How does a binder hold a surface made largely of greasy side chains? The site on this SpoVT-AbrB domain-containing protein from Sphingomonas offers helices rich in leucine and methionine, a neighboring strand and scattered charges. Our binder is a nanobody, numbered sequentially along its chain. The binding verdicts rest on predicted interfaces, so structures and outcomes alike are computed, not measured.

Here is the target: MDGNELERIAGPHDSKAAKIRALNEAGVSTTDISTFLGIRYQHTYNVLLRAGRIKRDSDTGEQAPVLALDVGSDGTVVLPASVLDDFDLQQGGQLFVRQTPDGLLLMPRQAAIAEMARVAAERMPEHASLLKSLLQGYTD

And the starting nanobody, our first running best: QVQLVESGGGLVQAGGSLRLSCAASGSIFSIAIMGWYRQAPGKQRELVAAIIGSDRTNYADSVKGRFTLSRDNAKNTVYLQMNSLKPEDTAVYYCNVLLLGNYWGQGTQVTVSS

Here is the predicted structure of the unmutated complex.
């Protein structure tokens, strides 16, 4: 659906919530609505959730589309802006990688810290509370 | 893989000082917890000191005020400065790195004679 058609559907409505609902009824995805209106995905999602148009993410696949990312011949992968926003990496930063049997698990900093606390509890239970105390509030 | 190289152990008289070093190679990040554990014969391994980032540290009560743990992030190296050593500090000291895995050094012997 092109931008002229999106504007025709959204244009008669006075609020972003009304625009969101109208675009959804016309079959526009949550992601595309967010892009067209220049708003965050979570805002669109919450409007549709309150309107009863979608279920929580655990019940559907609508929240997170599958991404195809190209790997360059030098091994580079370019993360799209939506992924950077989800990981709070708009200003740069790090992802931490764990290899799994099925692929790679990429973790932002806070998820990696939580995983370290889990490993401490599993592997060093006698010292887990001290190590968790060290991790608590760490923002470096 | 993370590889750890410990140094600085040895024999010292009570009241003396030693400095242990642990250099880490491989994929080490600032979020890693690095530290030292010790084990005396017939005893359980105990945490001595741990550090995350540049200066956030915790110490066992038995070493507080006598031992100082520091970290050089550029070299991926931690140092344990051990002052006012006592015979009860005698143990094998193990370097540990906790990241998305749990990595141990081979240990270095510290012996404090009375």
């Amino acid at each position: 659906m092109d931008g002229n058609e999106l504007e025709r559907i959204a244009g008669p409505h006075d609020s972003k919530a009304a625009k969101i609902r109208a675009l959804n009824e016309a079959g526009v995805s949550t992601t595309d609505i967010s892009t067209f209106l220049g708003i965050r995905y979570q805002h669109t999602y919450n409007v549709l959730l309150r309107a009863g148009r979608i279920k929580r993410d655990s019940d559907t696949g609508e929240q997170a589309p599958v991404l195809a990312l190209d790997v360059g011949s030098d091994g580079t992968v370019v993360l799209p802006a939506s992924v950077l926003d989800d990981f709070d990496l708009q200003q740069g930063g790090q992802l931490f990688v764990r290899q799994t049997p099925d692929g790679l698990l990429l973790m932002p900093r806070q998820a990696a810290i939580a995983e370290m606390a889990r490993v401490a509890a599993e592997r060093m239970p006698e010292h887990a509370s001290l190590l968790k105390s060290l991790l608590q509030g760490y923002t470096d | 893989q993370v590889q750890l190289v410990e140094s600085g152990g040895g024999l010292v008289q009570a009241g003396g000082s030693l400095r242990l070093s642990c250099a880490a190679s491989g994929s080490i990040f600032s979020i890693a917890i690095m530290g030292w554990y010790r084990q005396a014969p017939g005893k359980q391994r105990e945490l001595v000191a741990a550090i995350i980032g540049s200066d956030r540290t915790n110490y066992a009560d038995s070493v507080k005020g006598r031992f100082t743990l520091s970290r050089d992030n550029a070299k991926n190296t931690v140092y344990l400065q051990m002052n006012s050593l006592k015979p009860e500090d005698t143990a094998v000291y193990y370097c540990n790195v906790l990241l998305l895995g749990n990595y141990w050094g081979q240990g270095t012997q510290v012996t404090v004679s009375s």

Consider serine 54 to arginine, in the binder's CDR2, where serine grazes the target's Asp140. Predicted affinity is neither raised nor lowered. Arginine finds no steady partner, so the conceivable salt bridge apparently never settles, and we keep serine.

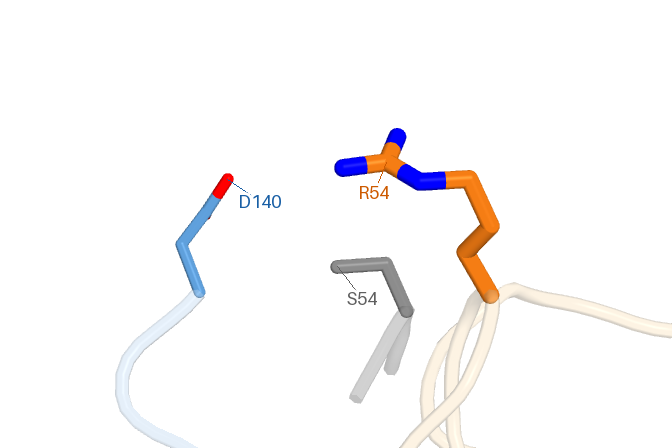
Serine 54 to arginine near Asp140, with the old side chain gray, the new one orange and target residues blue. These views use one predicted model apiece and draw its polar contacts as dashes; the discussion ignores those that don't recur across predictions.

Next is leucine 98 to lysine, in CDR3, where leucine rests against the target's Val119 and Met124. The predicted change in binding is a decrease. No reliable pose emerges, plausibly because a charge is costly to bury among hydrophobic side chains.

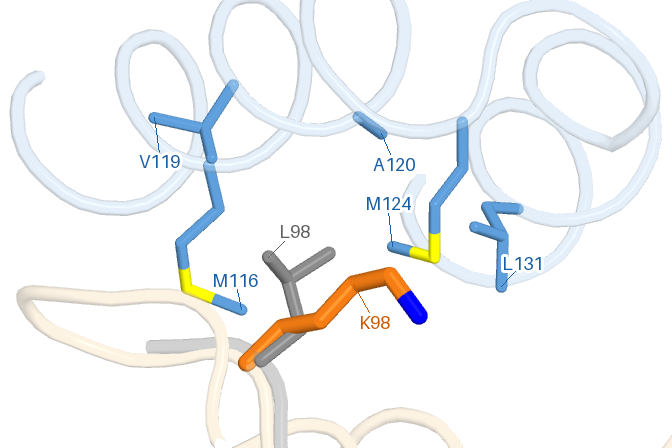
Leucine 98 to lysine, overlaid on the earlier pose, with Val119 and Met124.

In CDR1, isoleucine 33 to phenylalanine replaces a residue nestled against the target's Met116, Leu131, Leu134 and Leu135. This variant may well bind less tightly than the running best, by prediction. Its placement is uncertain; a rigid ring may fit this hollow poorly.

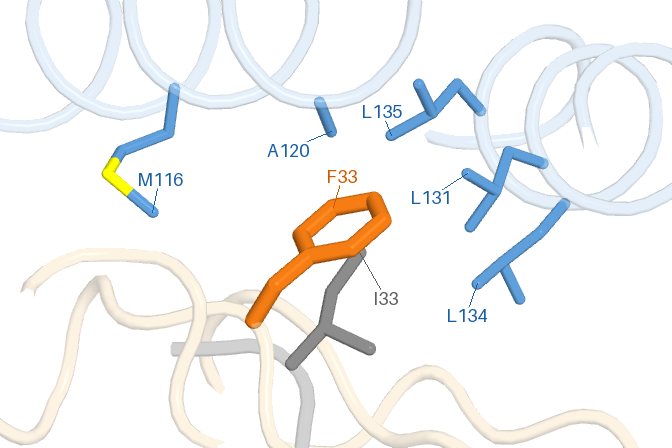
Isoleucine 33 to phenylalanine, with Met116, Leu131, Leu134 and Leu135.

Isoleucine 33 to tryptophan puts an indole against that same cluster. Predicted affinity is compromised. Again the model cannot settle on a pose, suggesting that greasiness is no substitute for shape.

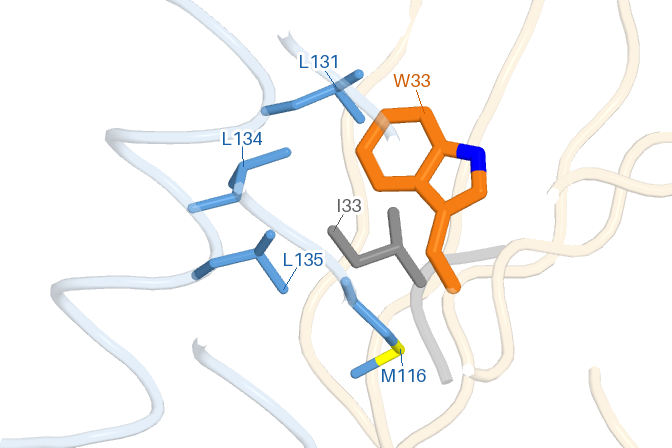
Isoleucine 33 to tryptophan, with Met116, Leu131, Leu134 and Leu135.

Consider isoleucine 52 to tyrosine together with leucine 100 to isoleucine. The former, in CDR2, touches the target's Leu134 and Tyr138; the latter, in CDR3, touches Met107, Ala112 and Glu115. Predicted affinity stays about level. Tyr52 keeps the same partners, Ile100 loses steady contact, and the pose shifts, with the binder's Tyr37 gaining a hydrogen bond to the target's His127. Gains may offset losses, and neither substitution is kept.

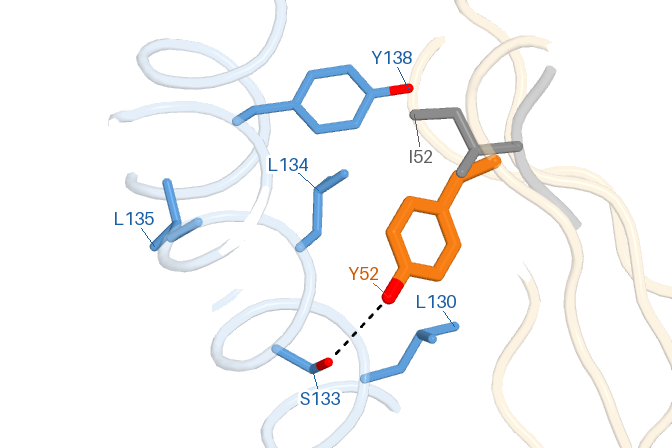
Isoleucine 52 to tyrosine, with Leu134, Leu135 and Tyr138.

Phenylalanine 29 to tyrosine adds a hydroxyl to a CDR1 ring lying against the target's Phe96. Essentially no change in binding is predicted. The rings still meet, and the hydroxyl seems to add nothing, so phenylalanine stays.

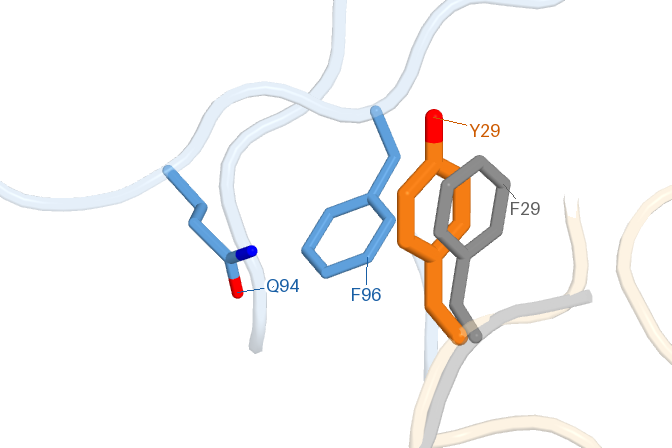
Phenylalanine 29 to tyrosine, with Gln94 and Phe96.

Now isoleucine 52 to tyrosine, beside the target's Leu134 and Tyr138, comes with glycine 53 to glutamine, where glycine brushes Tyr138 and Asp140. The modelled variant may well bind less tightly. It has no dependable pose. Since Tyr52 was tolerated earlier, suspicion falls on glutamine crowding the loop, though it is never tested alone.

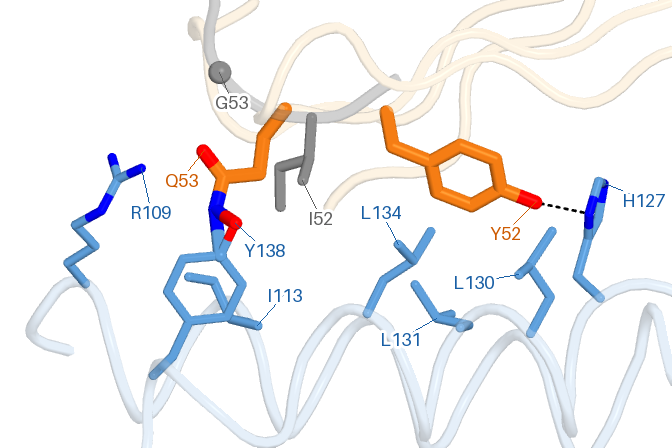
Isoleucine 52 to tyrosine and glycine 53 to glutamine, with Leu134 and Tyr138.

Serine 30 to arginine accompanies isoleucine 33 to asparagine. The serine makes a backbone hydrogen bond with the target's Tyr138, while the isoleucine sits against Met116 and the leucines. Computed affinity is compromised, and the docking is unclear. A polar amide among those leucines is a plausible cause, but arginine may share the blame.

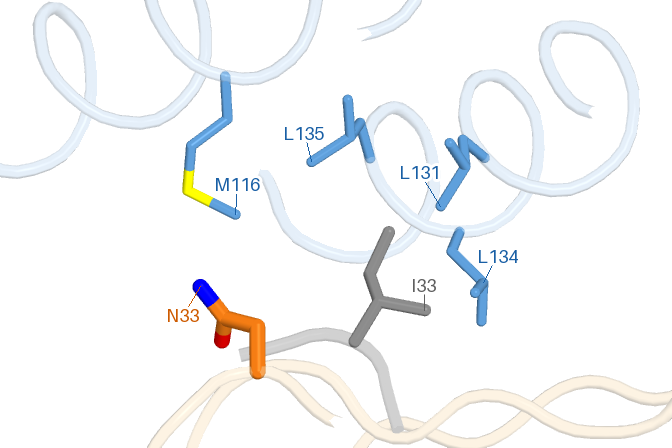
Isoleucine 33 to asparagine, with Met116, Leu131, Leu134 and Leu135.

Consider alanine 50 to tyrosine, in CDR2, where the methyl group just reaches the target's Leu131 and Leu134. Predicted affinity is lowered. No convincing complex forms, perhaps because the gap is too narrow for a ring.

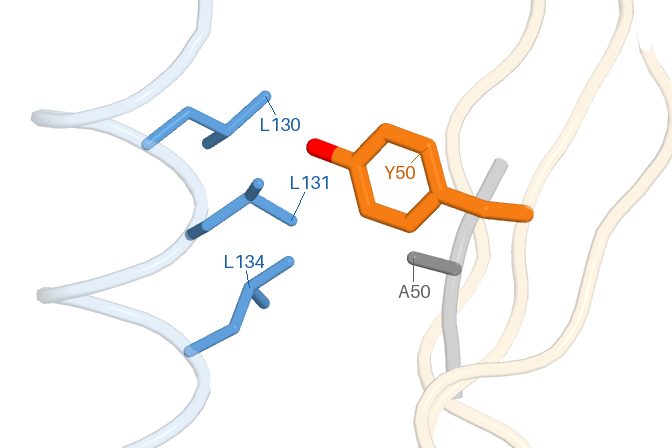
Alanine 50 to tyrosine, with Leu130, Leu131 and Leu134.

Isoleucine 52 to arginine and leucine 98 to glutamine alter the contacts with the target's Leu134 and Tyr138, and Val119 and Met124, respectively. The predicted change is a decrease, with no trustworthy pose. Both put polar groups on oily surfaces; glutamine echoes the lysine result, but we cannot separate their effects.

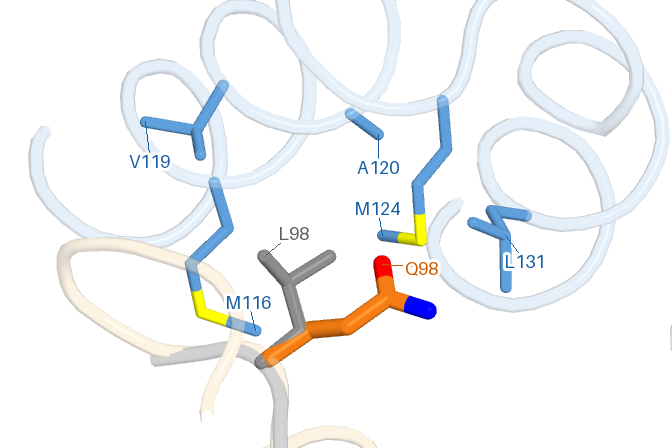
Leucine 98 to glutamine, overlaid on the earlier pose, with Val119 and Met124.

Alanine 50 to proline revisits the light contact with the target's Leu131 and Leu134. This variant is expected to bind about as tightly as the running best. Compact proline packs more fully against both leucines, but the binder's Arg56 loses its hydrogen bond to the backbone of the target's Ser133. Such trades may cancel, and alanine stays.

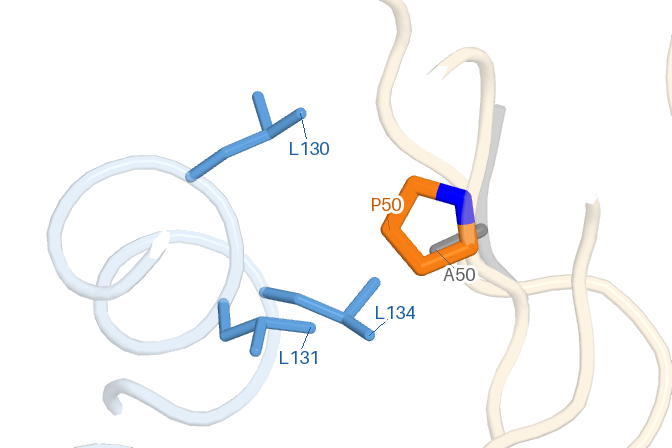
Alanine 50 to proline, with Leu130, Leu131 and Leu134.

Leucine 99 to methionine changes a CDR3 residue that only skims the target's Met116. Predicted affinity is greatly improved, and this becomes the running best. Methionine lightly touches Met116 and Val119, while the binder's Ser30 exchanges its hydrogen bond with the target's Tyr138 for one with Gln94. A flexible chain may help the loop settle, but these modest contacts do not explain so large a gain.

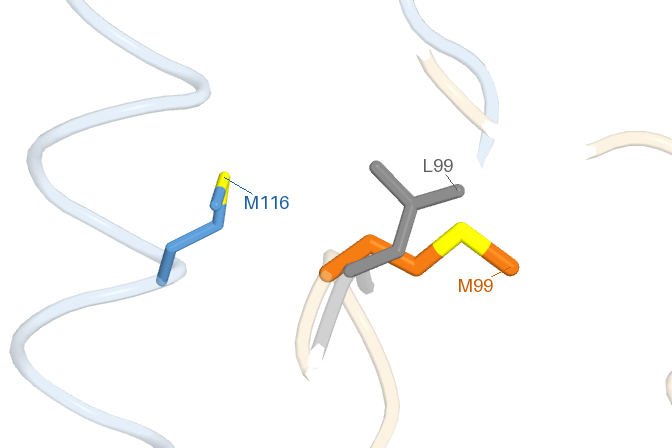
Leucine 99 to methionine, with Met116.

Consider isoleucine 52 to methionine with methionine 99 to tryptophan. Isoleucine now touches the target's Leu134, Leu135 and Tyr138, and methionine grazes Met116 and Val119. Predicted affinity is sharply lowered, and the pose becomes uncertain. The bulky indole may disrupt CDR3, though Met52 could contribute.

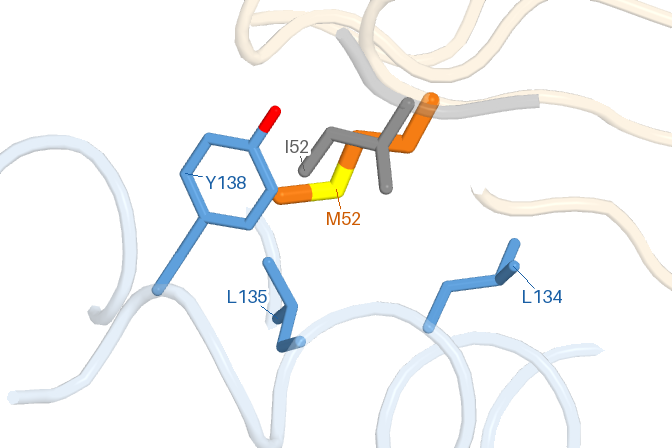
Isoleucine 52 to methionine, with Leu134, Leu135 and Tyr138.

Phenylalanine 29 to valine, against the target's Phe96, is paired with methionine 99 to serine, beside Met116 and Val119. The computed change in binding is a decrease. Valine still meets Phe96, serine only brushes Met116, and the binder's Ser30 loses its bond to Gln94. Both substitutions remove hydrophobic surface, and either could be responsible.

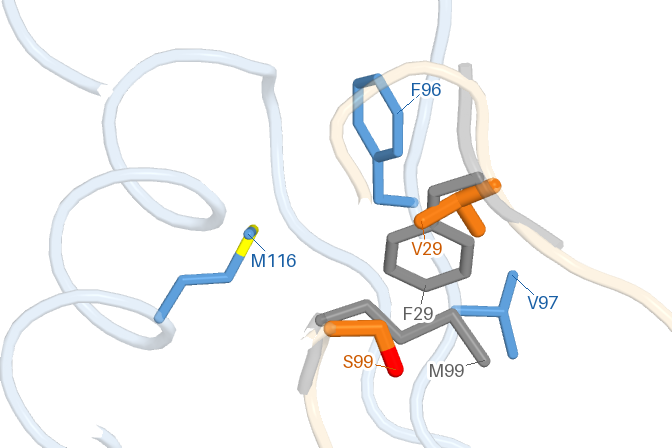
Phenylalanine 29 to valine and methionine 99 to serine, with Phe96 and Met116.

Isoleucine 52 to alanine trims the contact with the target's Leu134, Leu135 and Tyr138, while asparagine 102 to methionine changes a CDR3 residue lying against Arg123 and Met124. This variant may well bind more tightly, by prediction, and both substitutions enter the running best. Ala52 retains only Tyr138, which gains backbone hydrogen bonds with the binder's Ile31 and Gly53. Met102 keeps asparagine's partners. Alanine may let the loops approach, and methionine may better suit Met124 and arginine's hydrocarbon stem, but neither earns the credit alone.

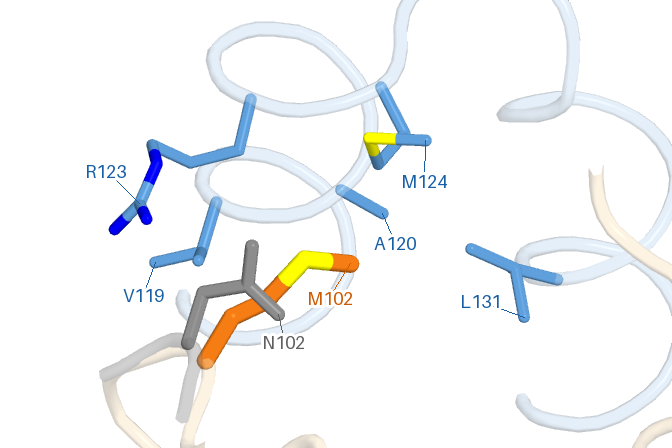
Asparagine 102 to methionine, with Arg123 and Met124.

Serine 30 to asparagine, at the hydrogen bond to the target's Gln94, comes with glycine 101 to valine, in CDR3 just touching Val119. Predicted affinity is essentially unaltered. Asparagine preserves the bond, and valine only brushes Arg98 and Val119, apparently adding little. Neither is kept.

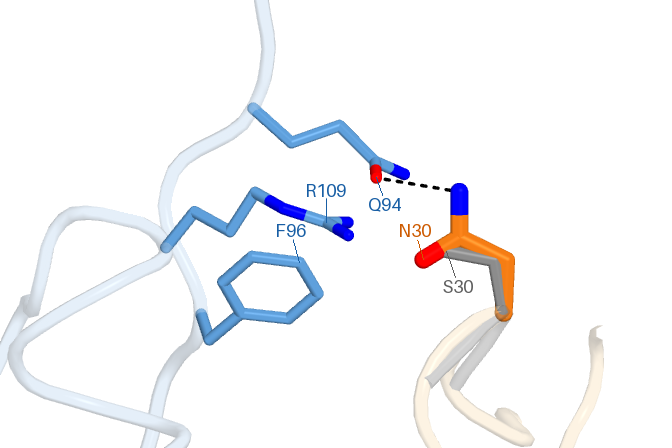
Serine 30 to asparagine, with Gln94, Phe96 and Arg109.

The overall best therefore carries leucine 99 to methionine, isoleucine 52 to alanine and asparagine 102 to methionine. It is predicted to bind far better than the start, with moderate confidence in its interface.

Its sequence is: QVQLVESGGGLVQAGGSLRLSCAASGSIFSIAIMGWYRQAPGKQRELVAAIAGSDRTNYADSVKGRFTLSRDNAKNTVYLQMNSLKPEDTAVYYCNVLMLGMYWGQGTQVTVSS

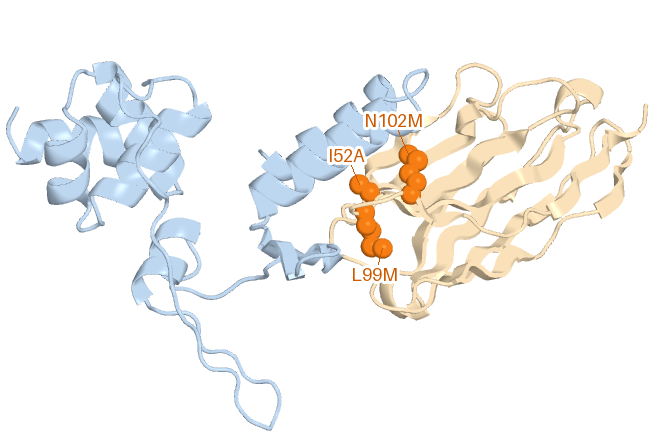
The final complex, with target pale blue, binder pale orange and changed side chains as orange spheres.

So what does this target want? The predictions favor an aliphatic center: binder Ile33 against the target's Leu134 and Leu135, Leu98 against Met116 and Val119, and Leu100 against Met107 and Ala112. They favor methionine at binder position 99, a compact residue at 50, and Ala52 together with Met102.

Around that center, the models favor keeping the binder's aromatic ring at 29 and Ile31 against the target's Phe96, and a small polar residue at 30 for Gln94. They also retain binder Tyr37 and Leu47 against Met124 and His127, Gly53 beside Tyr138, and Arg56 and Asn58 bonding to the target's helical backbone. They disfavor rings at binder positions 33 and 50 and a charge at 98. Less certainly, because those substitutions came in pairs, they disfavor polar groups at 33 and 98, glutamine at 53, and tryptophan or serine at 99.